User: The target is acyl carrier protein from Burkholderia: MVDLEKRVVEFIRKKSGFSVSFMVDEITENTDLDLDLNFDDCEVEELMREYSVEFNVDMSRFDIKKYYPEDDSSFFDLINPFKKKVIHRVPDLNVRMLIASAKAGRWLYD
The starting binder is: SIIDNLPDYVVDSGAMFIMKIKRAKGTYLPKKERKILKKIVREALIKIARETGETDFKKLVKIFKERVLALQ

The predicted pose of the binder on its target:
Amino acid sequence: MVDLEKRVVEFIRKKSGFSVSFMVDEITENTDLDLDLNFDDCEVEELMREYSVEFNVDMSRFDIKKYYPEDDSSFFDLINPFKKKVIHRVPDLNVRMLIASAKAGRWLYD
Amino acid sequence: SIIDNLPDYVVDSGAMFIMKIKRAKGTYLPKKERKILKKIVREALIKIARETGETDFKKLVKIFKERVLALQ
């Protein structure tokens, strides 16, 4: 019997492609989909759709723009020399979050 | 040669290291800045490969990471 945690990790590994062994030693709970596995927003959207079906997870509260925000540089920002650069903080998107949400049957990180 | 045509995943590995440092400092890089970063990282990796003669991709990325950390 393969437990849910191992099933989620294996699912992510299958979607990560051949180069994953070059990028990380192993996929763990702390593995970040963007910074460790090099998924872009389109790839994460597809992954999450497939993950929802595979693990029967309600993804209605998942918002890709929380983790992959659009470039918010406006024309006004580009020509305004007095605007200070704001540190742009984005939450992590890691394997632990997918494991926890699969156990709950719904996305937990809204 | 293989050095002049580094696979994208090798360049991506170097770029992701830089992005991790920036994220730890509170900075998210959007797609267009990542493209610029990857061009710079590719050039740096090629230069390191030519200077050292290193052809192993993991060792090449390791040298790159060491040089980045030395900038602190």
All structures and binding effects here are computed predictions, not measurements.

Binder loop residue Y28 touches target P69, H88 and V90, with a backbone hydrogen bond to H88, while P30 touches target D71. Where does Y28D+P30R land relative to the starting baseline?

Reply: Far below it in predicted binding. No reliable pose emerges, so the new contacts are unknown, and this mutant alone cannot separate the edits.

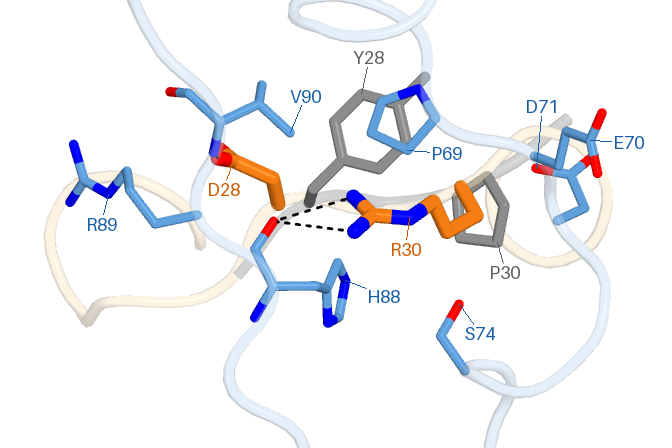
Y28D+P30R near target P69, D71, H88 and V90, with old side chains gray, new ones orange and target residues blue. Throughout, dashed lines are the polar contacts of just the one model drawn; only those that persist from model to model count as bonds in the text.

User: On binder helix 1, D12 packs against and hydrogen-bonds to target N38. Is the effect of D12H on affinity positive, negative, or null?

Reply: Negative, as modelled. The binder's placement becomes uncertain. The bulkier histidine may not reproduce aspartate's hydrogen bond.

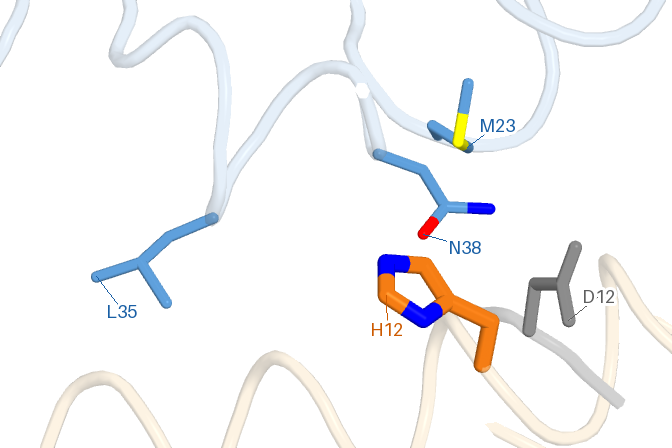
D12H near target M23, L35 and N38.

User: True or false: Y28D alone, replacing the ring against target P69, H88 and V90, changes binding very little.

Reply: False; predicted binding deteriorates sharply, with no dependable pose, even without P30R. A short, charged aspartate probably cannot cover that largely nonpolar patch.

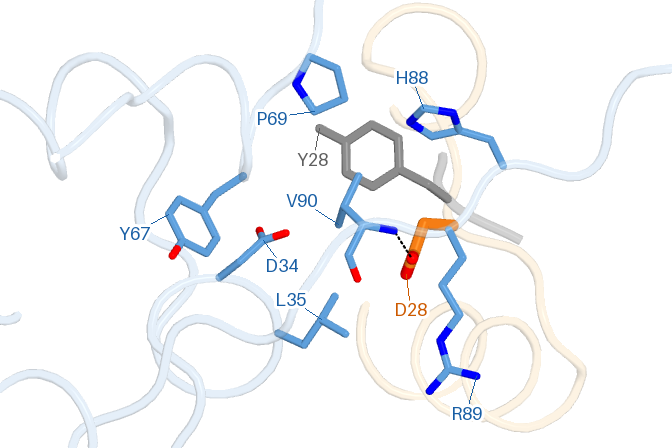
Y28D near target P69, H88 and V90.

User: Where does D12P, another replacement for the partner of target N38, land against the baseline?

Reply: Below it in the prediction, with the pose unresolved. Proline, like histidine, removes the carboxylate that likely suits N38, and it may also distort the helix.

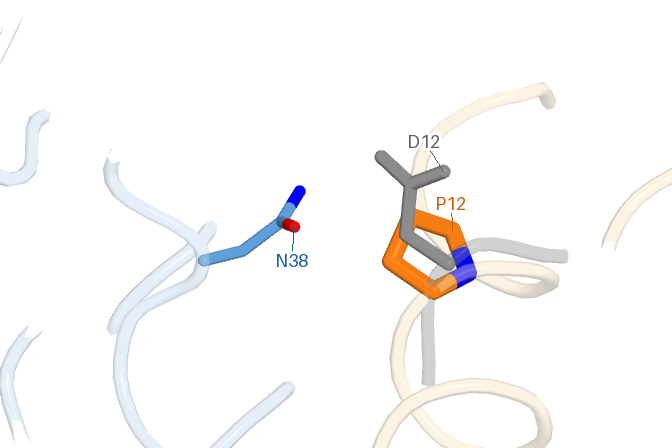
D12P beside target N38.

User: K20, on binder helix 1, touches target L35 and forms a salt bridge with D36. Is the effect of K20I positive, negative, or null?

Reply: Strongly negative for predicted affinity. No trustworthy pose results. Isoleucine is uncharged, so losing the salt bridge is a plausible cause.

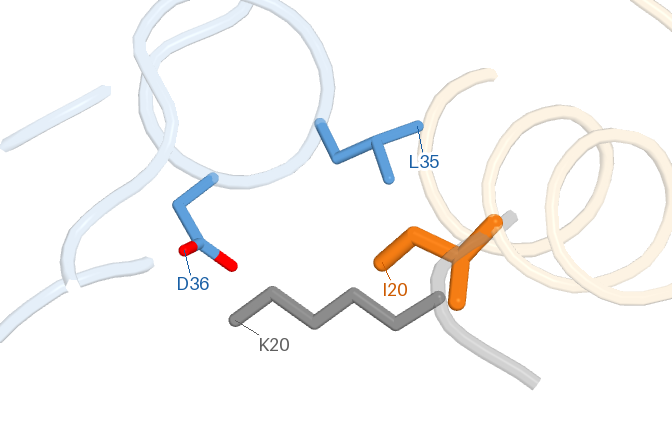
K20I beside target L35 and D36.

User: True or false: Y28K, at the loop position contacting target P69, H88 and V90, makes little difference.

Reply: False; modelled binding weakens, though less than with aspartate. The pose is uncertain, but lysine's longer hydrocarbon stem might replace a little of the ring's packing.

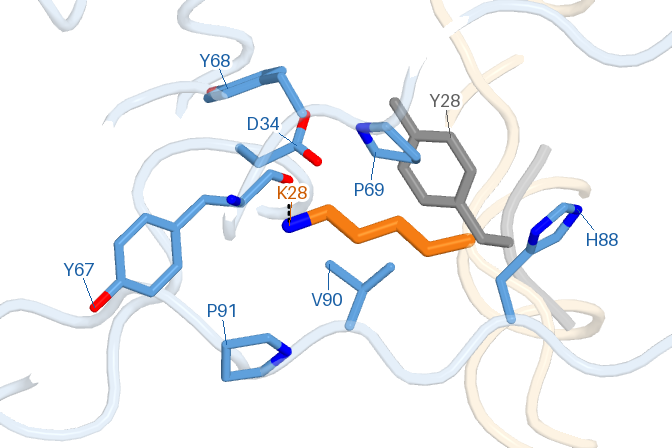
Y28K near target Y68, P69, H88 and V90.

User: Binder loop residue T27 grazes target I87 and H88, and E33 on helix 2 grazes target K85. Where does T27I+E33K land?

Reply: Far above the baseline in predicted binding, so both edits carry forward. I27 only brushes target H88, and K33 only brushes target D71. Such light contacts do not explain the gain. Added hydrophobicity or a better charge match to this acidic target may contribute, but neither edit is isolated.

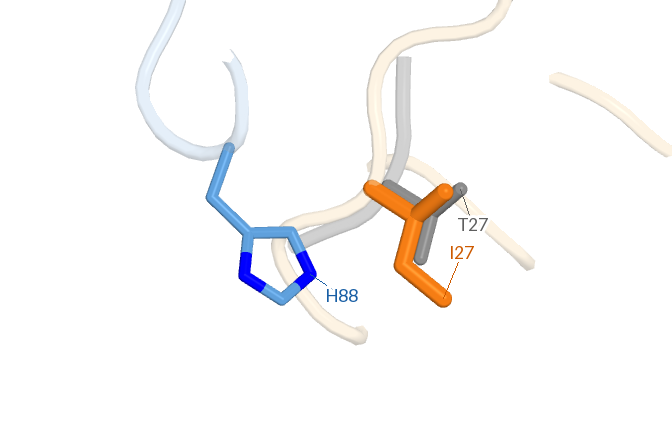
T27I beside target H88.

User: In this baseline, M16 on binder helix 1 contacts target M23 and N38, while K32 on helix 2 contacts target D71. Is M16T+K32N positive, negative, or null?

Reply: Strongly negative in the prediction, leaving no reliable pose. Threonine shortens a hydrophobic side chain and asparagine removes a charge near an aspartate; either could matter.

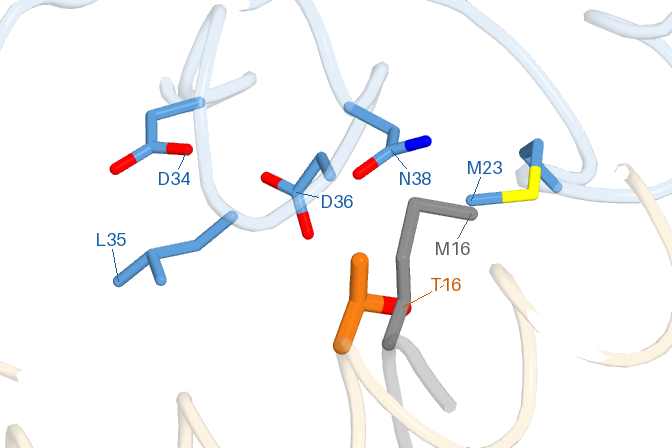
M16T near target M23, L35 and N38.

User: True or false: M16F+P30R, replacing the methionine against target M23 and N38 and the proline against target D71, hardly changes binding.

Reply: False; computed binding falls steeply, and the binder's placement is unclear. A rigid phenylalanine may crowd the site, or losing proline may loosen the loop.

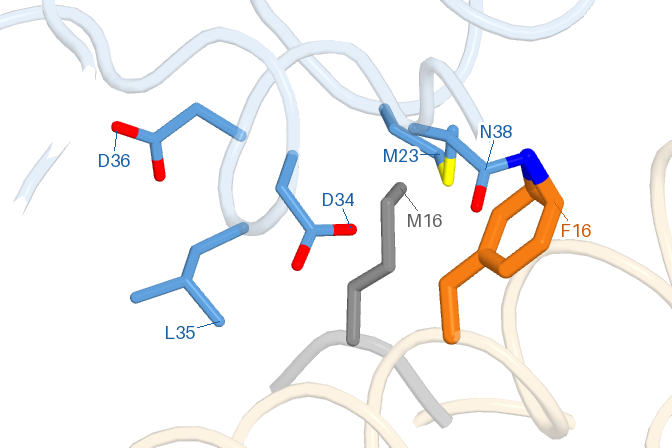
M16F near target M23, L35 and N38.

User: F57 on binder helix 3 rests against target F22. Where does F57Y land?

Reply: On par in predicted binding, so the baseline keeps F57. Tyrosine also packs against F22, suggesting that the ring does the work and the hydroxyl adds little.

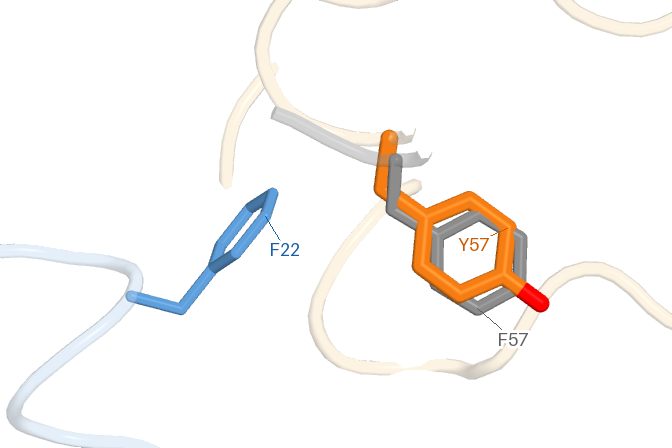
F57Y beside target F22.

User: Binder K33 makes only glancing contact with target D71. Is the effect of K33R positive, negative, or null?

Reply: Positive for predicted affinity, and R33 joins the baseline. It hydrogen-bonds to target S73, while binder M16 gains contact with target L35. Arginine's reach and extra hydrogen-bond donors may be what helps.

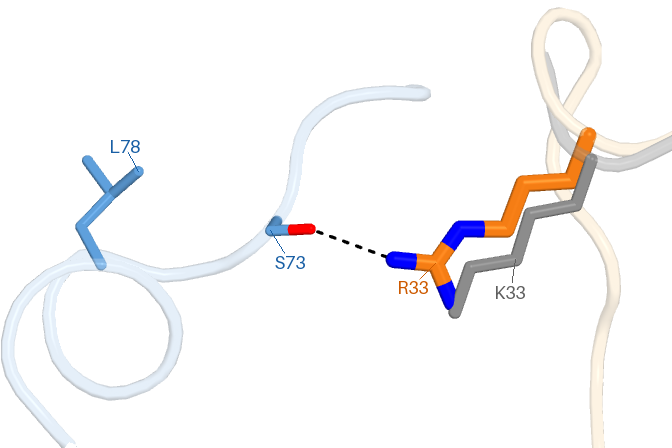
K33R near target S73 and L78.

User: Binder K20 touches target L35 and pairs with D36, and binder F57 meets target F22. True or false: K20P+F57L changes binding very little.

Reply: False; modelled binding deteriorates greatly, without a credible pose. Proline removes the charge, as K20I does, and may kink helix 1. Leucine's share of the loss is unknown.

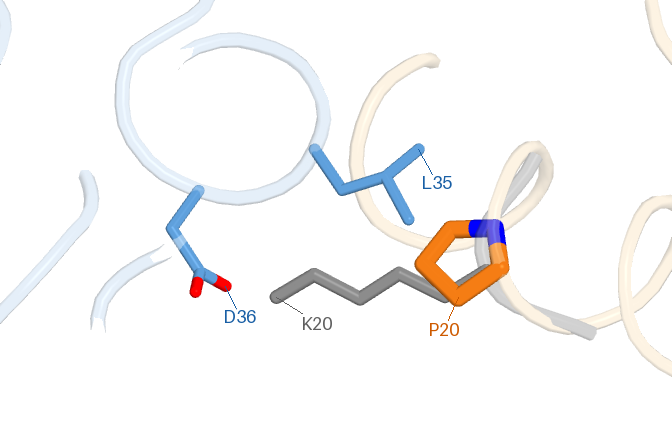
K20P beside target L35 and D36.

User: K58 on binder helix 3 also lies against target F22. Where does K58G land?

Reply: Far below the baseline, as predicted binding goes. G58 scarcely reaches F22. Lysine's hydrocarbon stem probably helps enclose the ring, and glycine may also destabilize the helix.

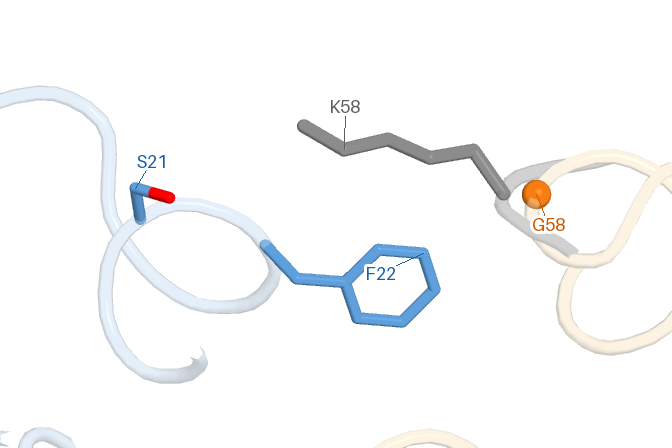
K58G beside target S21 and F22.

User: Binder D12 hydrogen-bonds to target N38, whereas I63 on helix 3 has no consistent target contact. Is D12N+I63L positive, negative, or null?

Reply: Strongly negative, as computed. N12 loses the hydrogen bond and just skims N38, while L63 still makes no lasting contact. That fits the other losses at position 12, although I63L could affect the binder's own packing.

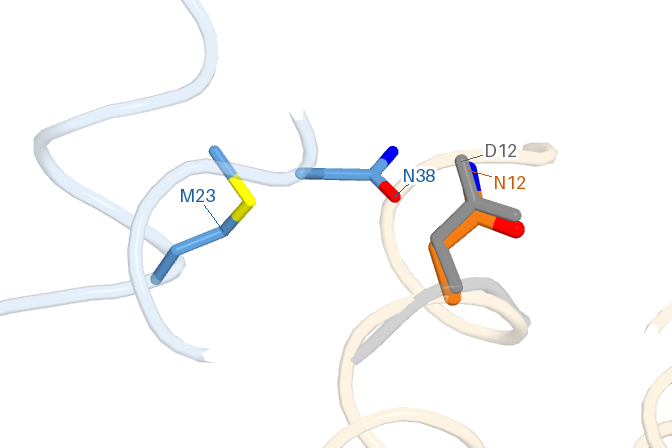
D12N near target M23 and N38.

User: V10 on binder helix 1 touches target F22, and binder P30 touches target D71. True or false: V10A+P30Y leaves binding much the same.

Reply: False; predicted binding weakens. Y30 spreads across target P69, E70 and D71, and binder R23 gains target V90, but A10 and F57 no longer pack against F22. The loss around that ring may outweigh the added contacts.

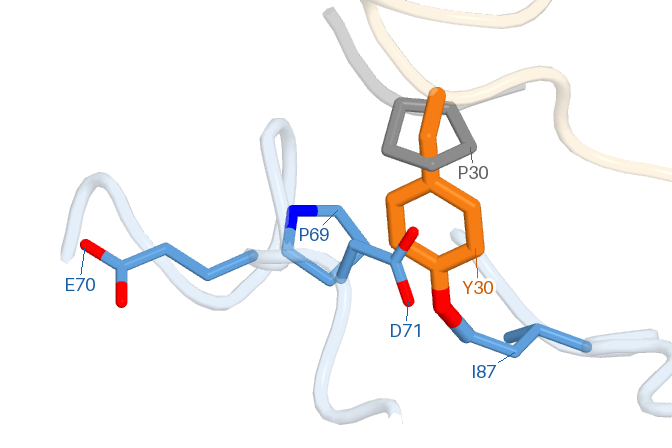
P30Y near target P69, E70 and D71.

User: Binder M16 now contacts target M23, L35, D36 and N38. Where does M16L land?

Reply: Above the baseline in predicted binding, and it is kept. L16 retains target M23, L35 and N38 but drops D36, while binder R23 gains packing against target V90. Leucine favors helices and is less flexible than methionine, so it may fill this space at less cost, without threonine's shortness or phenylalanine's bulk.

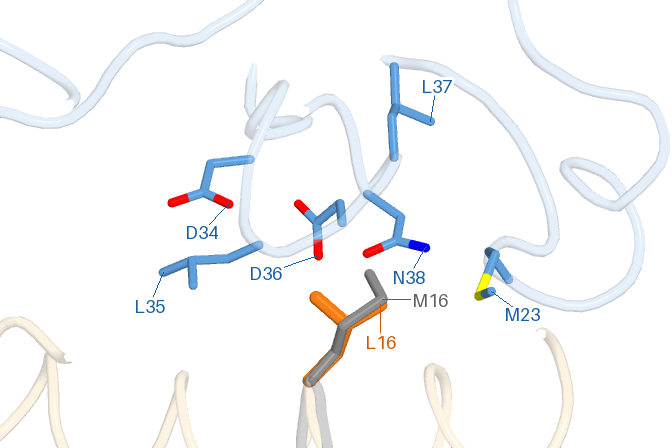
M16L near target M23, L35, D36 and N38.

User: Which design is best overall?

Reply: T27I+E33R+M16L, predicted to bind far better than the start, with a confidently modelled interface: SIIDNLPDYVVDSGALFIMKIKRAKGIYLPKKRRKILKKIVREALIKIARETGETDFKKLVKIFKERVLALQ

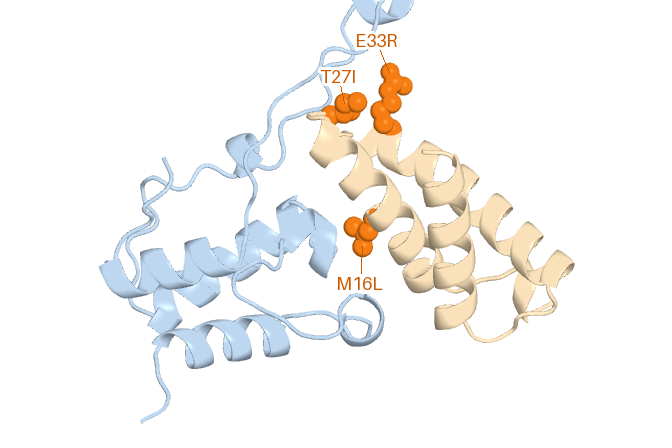
The final complex, with the target pale blue, the binder pale orange and side chains that differ from the start as orange spheres.

User: What does this target want from a binder?

Reply: The predictions favor enclosing target F22 with binder Y9, V10, S13, F57, K58 and V61, with either phenylalanine or tyrosine at 57. Along helix 1, they favor aspartate at 12 for target N38, leucine at 16 for target M23 and L35, and lysine at 20 for target D36. Other positive side chains meet the target's acids: binder R23 pairs with D34 and D92, binder K31 with D41, and binder R34 with D34.

In the binder loop, they favor tyrosine at 28, which ends up against target Y68, P69 and V90, flanked by I27 on target I87 and P30 on target D71. Arginine is preferred to lysine at 33, though the reason is unsettled: in the final complex it lacks the S73 hydrogen bond and sits near the like-charged target K85.

The predictions argue against charged replacements for binder Y28, giving up the charges of D12 or K20, putting proline or glycine at the helical contacts tried, and trimming the side chains around target F22.